User: The target is an HxlR family transcriptional regulator from Terriglobus roseus.

Target sequence: MPVDRKRFSSCPIERTLAVLSGRWKAVVVLNLFSGSKRYSDLLRHATGVTERVLTQVLRELEEDGVVQKTDGFWRLTELGFNLIAAMNGLLAWGVQHANALPER

Starting nanobody, numbered sequentially: QVQLQESGGGLVQAGGSLRLSCAASGTDFADRMMGWYRQAPGKQREWVAGILGGGLILYADFVKGRFTISRDNAKNTVFLQMNSLKPEDTAVYYCNRIDLATFRALEPWGKGTQVTVSS

The predicted pose of the binder on its target:
């Protein structure tokens, strides 16, 4: 039986957004950019995330090939590192326009 | 206990340069986004620049290429090179850790370092 592989939109921006969709995915990827971390370290540094949510976020990021777990540490894959440059642009835009995009 | 010590401020003519330093202790420095803030008299503290432990860098729009943030994780130190200074850059400058989830600075604050730019 062939193994079904996750498939993405043919539109490049939609692929990026699908990988980063949800509140915590971007925060977790950014935390791992500073270095690999144990699950407990991620839980401590992602202020306000629950264990259930963090576990699900890591699983989804792993399925998308953005992170991997080796010897008890979560880290960015090569794909995950390549994603950081695009995320920097989105983060910068959000910071620069915070007054036009007020917090809840 | 986290301690933050800013230094390198001073009086400079418009168009001049200053290099600020911030030594941090009592924190997991390499794992934290570090940043610079400033507060002019009568104004609220505003974010200037940020840098993750891995080197990802962000600037406030008003910086417009004039400032450069950097860090030395081995020395738990963050820097701000400020060039082409303008009188409106006059403020007390603070460093701090920035929470990635909220993008807010964490308590406590240091005493800051005064930058004064004369016209």
């Amino acid at each position: 039986m062939p193994v079904d592989r996750k498939r993405f939109s043919s539109c490049p921006i939609e692929r990026t957004l699908a990988v980063l969709s949800g509140r915590w995915k971007a925060v977790v990827v950014l935390n791992l950019f500073s270095g690999s971390k144990r699950y407990s370290d991620l839980l401590r540094h992602a202020t306000g995330v629950t264990e259930r949510v963090l576990t699900q976020v890591l699983r989804e990021l792993e399925e998308d090939g953005v992170v991997q777990k080796t010897d008890g540490f979560w880290r960015l894959t090569e794909l995950g590192f390549n994603l950081i440059a695009a995320m920097n642009g989105l983060l910068a835009w959000g910071v620069q326009h915070a007054n036009a995009l007020p917090e809840r | 206990q986290v301690q933050l010590q800013e230094s390198g401020g001073g009086l400079v003519q418009a168009g001049g340069s200053l290099r600020l330093s911030c030594a941090a202790s009592g924190t997991d420095f390499a794992d934290r986004m570090m940043g610079w803030y400033r507060q002019a008299p009568g104004k609220q503290r505003e974010w200037v620049a940020g840098i993750l432990g891995g080197g990802l860098i962000l600037y406030a729009d008003f910086v417009k290429g004039r400032f450069t943030i950097s860090r030395d994780n081995a020395k738990n130190t963050v820097f701000l090179q400020m060039n082409s200074l303008k009188p409106e850059d006059t403020a007390v400058y603070y460093c701090n850790r920035i929470d990635l989830a909220t993008f807010r600075a964490l308590e406590p604050w240091g005493k800051g370092t005064q930058v004064t730019v004369s016209s």

All structures and binding effects here are computed, not measured.

Do R32F in CDR1, G53V in CDR2 and A101T in CDR3 together cost any predicted binding?

Advisor: Yes, predicted binding falls, so the starting design remains the current lead. There, Ala101 rests against the target's Trp24 and Val27, while Arg32 and Gly53 only graze the target. The variant cannot be placed reliably, leaving the cause unclear.

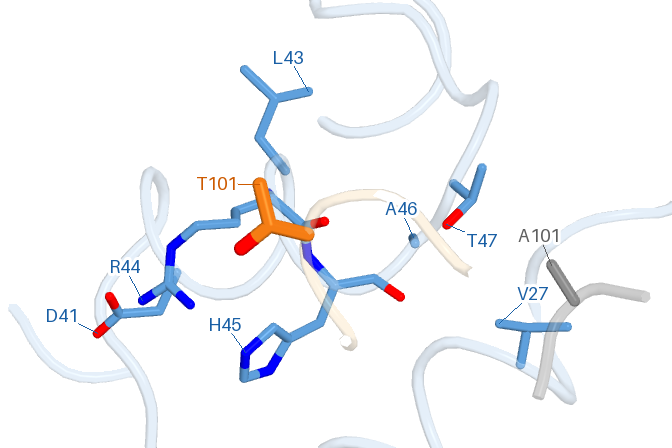
A101T overlaid on the earlier pose near target Val27 and Thr47, with the old side chain gray, the new one orange and target residues blue. Throughout, dashed lines are the polar contacts of just the one model drawn; the text goes by what most predictions agree on, which may be fewer bonds.

User: Does L100S in CDR3 improve predicted binding, or is it a liability?

Advisor: It's a predicted liability and is dropped. Leu100 lies against Leu30 and Asn31 on a target helix, and serine yields no dependable pose. It is probably too small and polar to cover that patch.

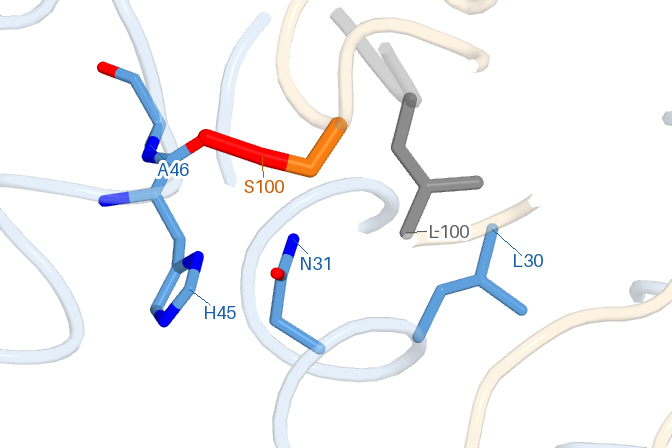
L100S beside target Leu30 and Asn31.

User: True or false: D31S in CDR1 with A101T would cost some predicted binding.

Advisor: False; predicted binding is about the same, and the current lead stays. Ser31 loosens Asp31's contact with target Lys37 and His45. Thr101 keeps target Trp24 and trades Val27 for Thr47, hydrogen bonding to its backbone. Loss and gain may cancel.

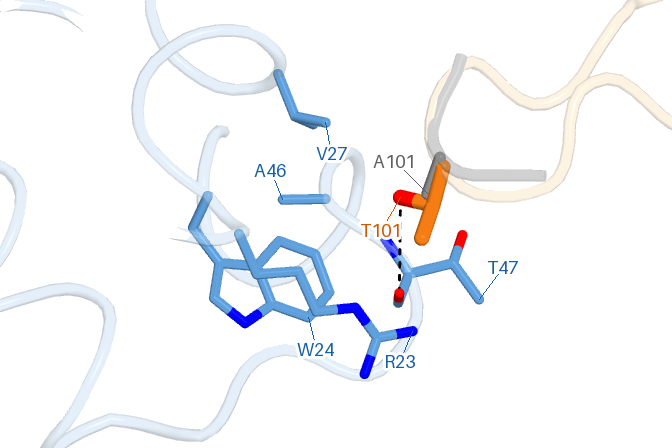
A101T near target Trp24, Val27 and Thr47.

User: Does G54T in CDR2 cost us anything in modelled binding?

Advisor: No, it gains predicted binding and becomes the current lead. The contacts don't explain why: Gly54 brushes target Phe33 and Ser34, Thr54 has no lasting partner, and binder Leu56 loses target Ile84.

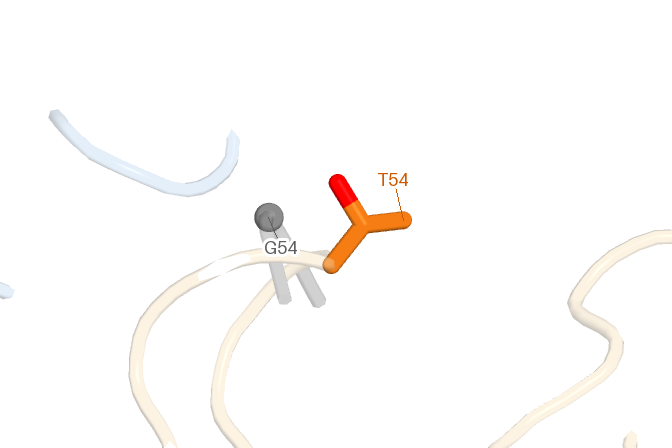
G54T, with the old binder overlaid on the new pose.

User: Is A101L expected to improve binding, or is it a liability?

Advisor: It's a large predicted liability and is discarded. Alanine fits against the target's helical Trp24 and Val27, whereas leucine leaves no reliable pose. The site may lack room for a longer side chain.

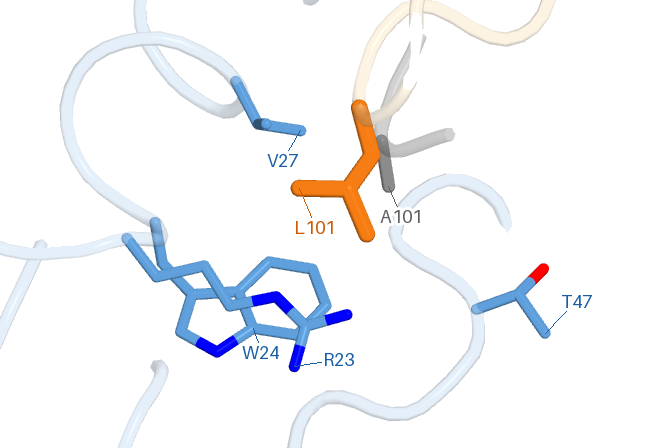
A101L beside target Trp24 and Val27.

User: True or false: G53V and G55R in CDR2, with E107D in CDR3, would weaken predicted binding.

Advisor: False; predicted binding rises greatly, making this the current lead. Where the glycines offered little, Val53 meets target Ser34 and Arg55 lies against target Ile84. Binder Leu56 gains target Ile84 and Leu91, although binder Leu52 eases off Leu30 and Phe33. Position 107 has no stable contact either way. Fuller CDR2 packing plausibly helps, but no change is isolated.

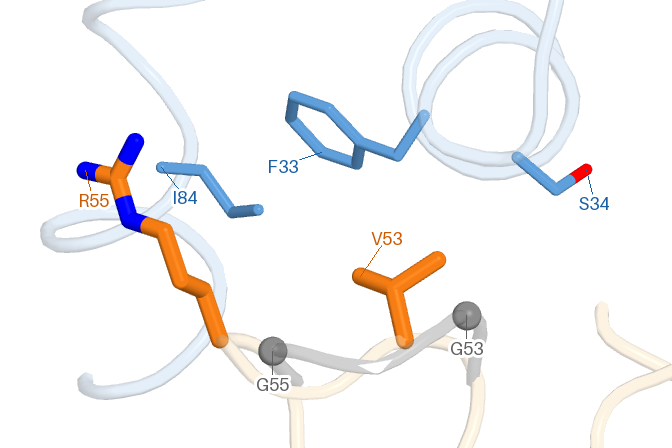
G53V and G55R with target Phe33, Ser34 and Ile84.

User: Does D31K cost us any predicted binding?

Advisor: Yes, much predicted binding is lost, and the current lead stands. Asp31 forms a salt bridge with Lys37 in a target loop. Lys31 hydrogen bonds with target Ser34 and Ser36, but loses His45 and puts a positive charge against Lys37. Replacing attraction with repulsion probably outweighs the new bonds.

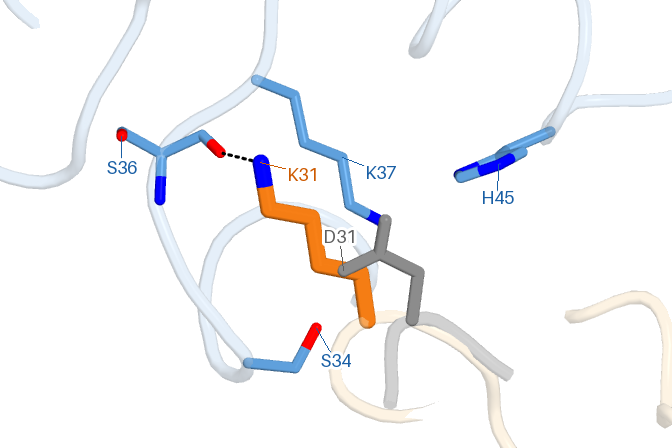
D31K among target Ser34, Ser36, Lys37 and His45.

User: Do A30S and D31G in CDR1, with L58A in CDR2, improve predicted binding, or are they a liability?

Advisor: They're a predicted liability and aren't kept. Ser30 loses a faint touch on target Ser34, and Gly31 gives up the salt bridge. Leu58 spans target Leu91 and Ala92, but the shorter alanine reaches only Leu91. Binder Leu56 also loses packing along that helix, so the cost may be shared.

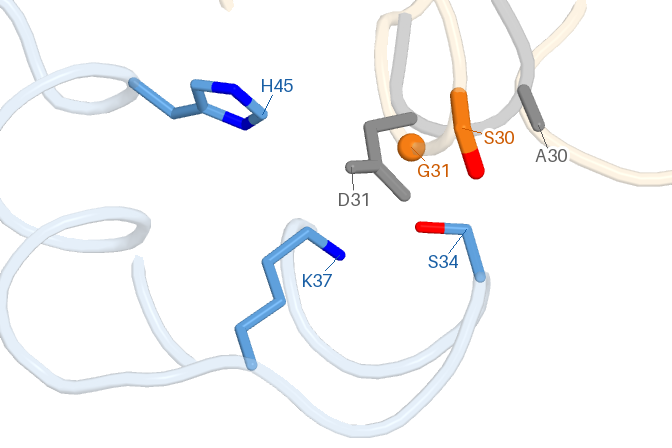
D31G and A30S near target Ser34, Lys37 and His45.

User: True or false: D28N in CDR1 with L52A in CDR2 would cost some modelled binding.

Advisor: True, modelled binding drops sharply, and the pair is rejected. In the current lead, Asp28 hydrogen bonds to target His45, and Leu52 skims target Leu30, Phe33 and Ser34. The variant's pose is too uncertain to show what goes wrong.

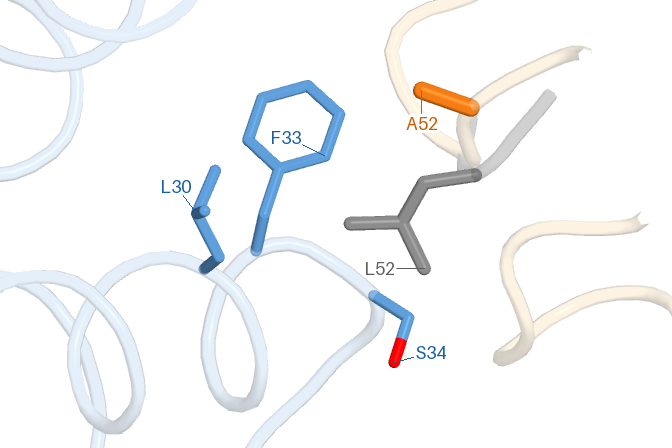
L52A near target Leu30, Phe33 and Ser34.

User: On the current lead, do D31S and A101T cost any predicted binding?

Advisor: No, predicted binding improves, and both are carried forward. Ser31 surrenders the salt bridge to target Lys37, but Thr101 keeps target Trp24 while adding packing on Thr47 and a hydrogen bond to its backbone. Threonine's methyl and hydroxyl seem suited to this partly polar site. The same pair was neutral earlier, so its value appears to depend on the surrounding sequence.

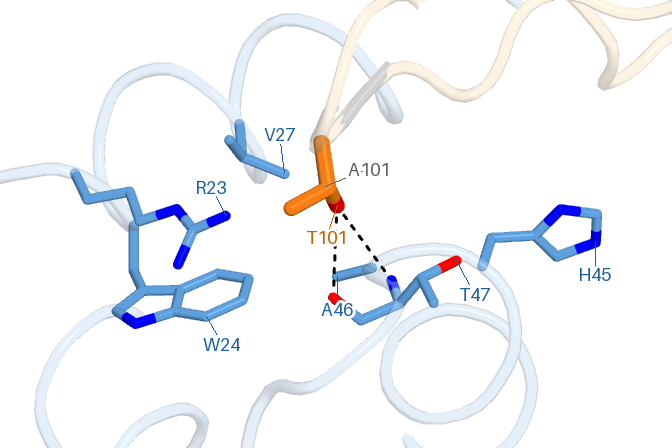
A101T with target Trp24, Ala46 and Thr47.

User: Do R32F and M34W in CDR1 improve predicted binding, or are they a liability?

Advisor: They're a severe predicted liability and are dropped. Arg32 leans on target His45, a contact Phe32 fails to hold. Neither methionine nor tryptophan at binder position 34 engages the target, though the extra bulk might disturb the nanobody itself.

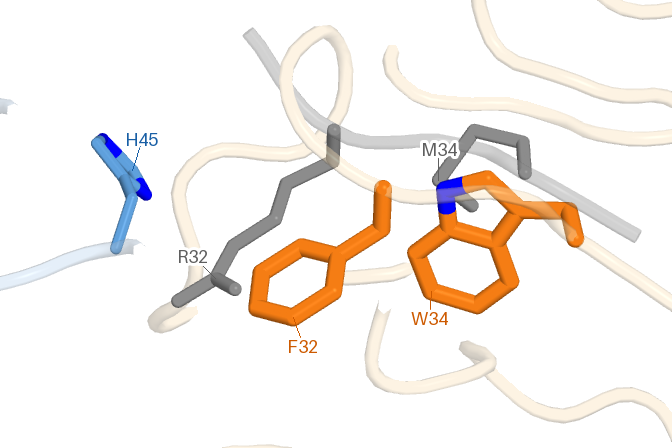
R32F and M34W near target His45.

User: True or false: R32F and M34W, joined by T102N in CDR3, would cost predicted binding.

Advisor: True, the predicted loss is again large, and the current lead holds. Here Phe32 does reach target His45, so losing that contact cannot explain both trials. Binder positions 34 and 102 have no steady partners before or after, leaving the cause unresolved.

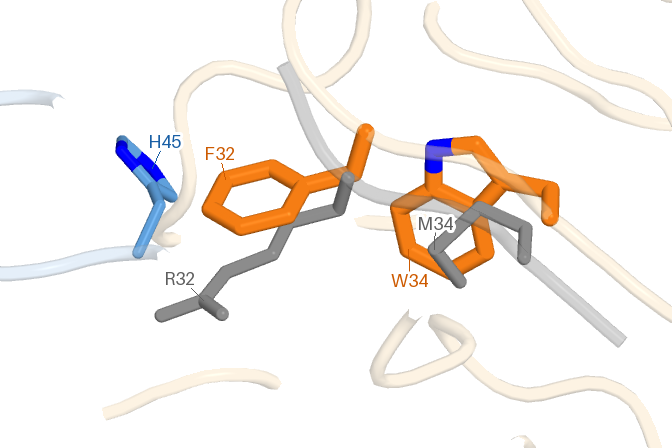
R32F and M34W in this variant, beside target His45.

User: Does L52A alone cost anything in modelled binding?

Advisor: Yes, modelled binding falls steeply, so Leu52 stays. Alanine cannot reach target Phe33 as leucine does, and binder Leu56 loses target Leu91. Since an earlier lead improved while Leu52's contacts loosened, this leucine may also support the shape of CDR2.

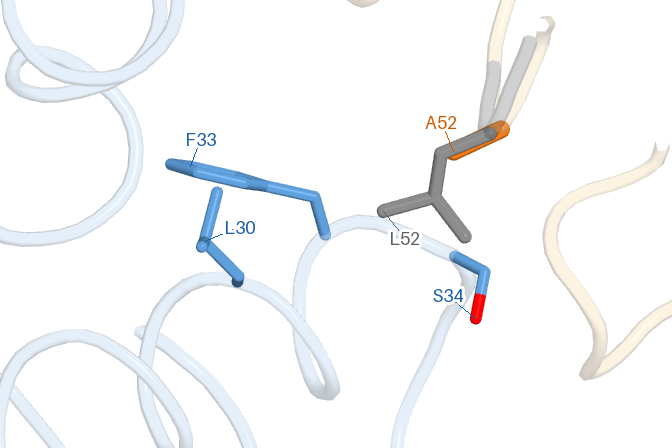
L52A facing target Leu30, Phe33 and Ser34.

User: Do the reversions V53G and T101A improve predicted binding, or are they a liability?

Advisor: They're a major predicted liability and aren't adopted. Gly53 loses valine's packing on target Ser34, and binder Arg55 shifts from target Ile84 to Phe33. Ala101 regains target Val27 but forfeits Thr47 and the hydrogen bond. Either reversion, or both, could be responsible.

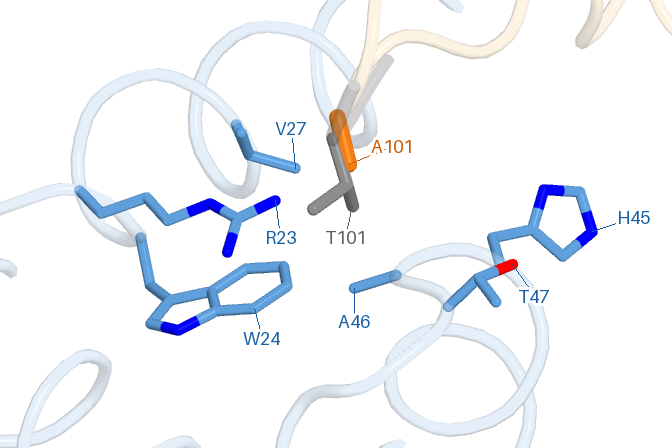
T101A near target Trp24, Val27 and Thr47.

User: True or false: S31G with T101V would cost some predicted binding.

Advisor: True, predicted binding declines, and neither is kept. Binder position 31 only grazes the target either way. Val101 nestles against target Trp24, Val27, Ala46 and Thr47, but lacks the hydroxyl to bond with Thr47's backbone. That bond may matter more than broader packing, though binder Leu52 and Leu56 also lose contacts.

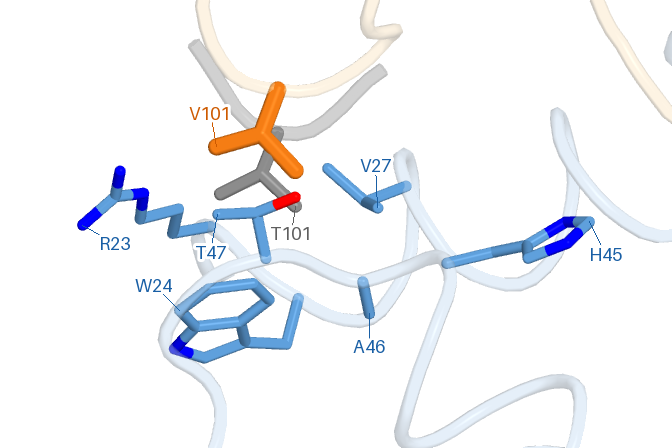
T101V among target Trp24, Val27, Ala46 and Thr47.

User: Do D99N and T101V in CDR3 cost us any predicted binding?

Advisor: Yes, the predicted loss is large, and the current lead is unchanged. Asp99 and Thr101 both hydrogen bond to target Thr47, whereas Asn99 merely brushes it and Val101 rests only on target Val27. Losing this polar anchor is a likely cause.

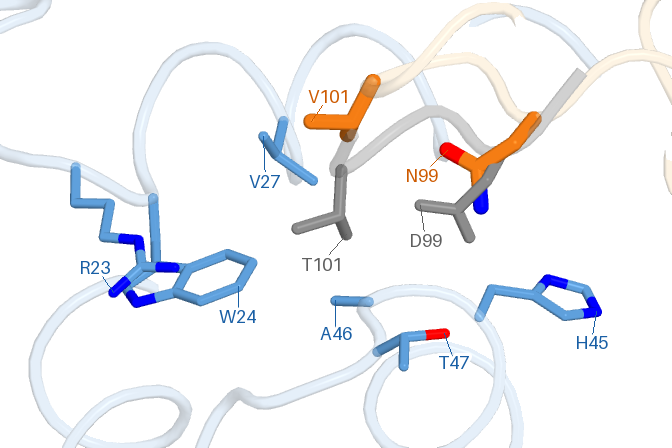
T101V and D99N near target Val27 and Thr47.

User: Which design is best overall, and what does this target want?

Advisor: The best carries D31S, G53V, G54T, G55R, A101T and E107D. It has a confidently modelled interface and is predicted to bind far better than the start.

Final sequence: QVQLQESGGGLVQAGGSLRLSCAASGTDFASRMMGWYRQAPGKQREWVAGILVTRLILYADFVKGRFTISRDNAKNTVFLQMNSLKPEDTAVYYCNRIDLTTFRALDPWGKGTQVTVSS

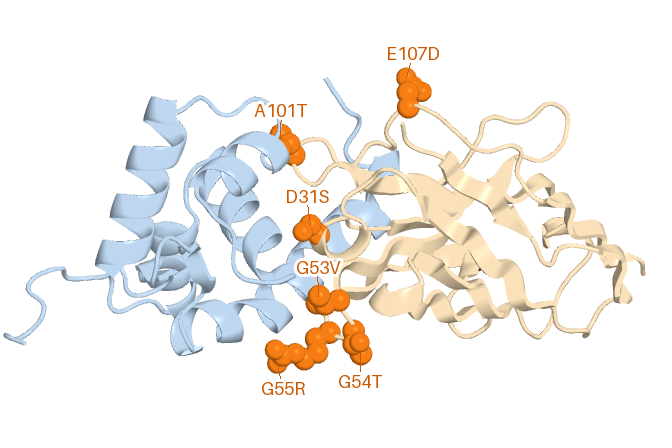
The final complex, with the target pale blue, the binder pale orange and changed side chains as orange spheres.

The predictions favor hydrophobic coverage of the target's helices: binder Leu52 on Phe33, Leu56 across Phe33, Ile84, Asn88 and Leu91, Leu58 and Phe103 on Leu91, Leu100 on Leu30 and Asn31, and framework Trp47 on Val95. In CDR2, they prefer Val53, Thr54 and Arg55 as a set over the original glycines.

They also favor polar partners for the target's loops, with binder Asp99 and Thr101 hydrogen bonding to Thr47. Binder Arg104 forms a salt bridge with target Glu103, though no trial tests it.

In the binder, they argue against shrinking Leu52 or Leu100, placing lysine at 31 or leucine at 101, and pairing Phe32 with Trp34. Position 101 appears best served by a compact side chain that can both pack against target Trp24 and offer a hydroxyl to the backbone of Thr47.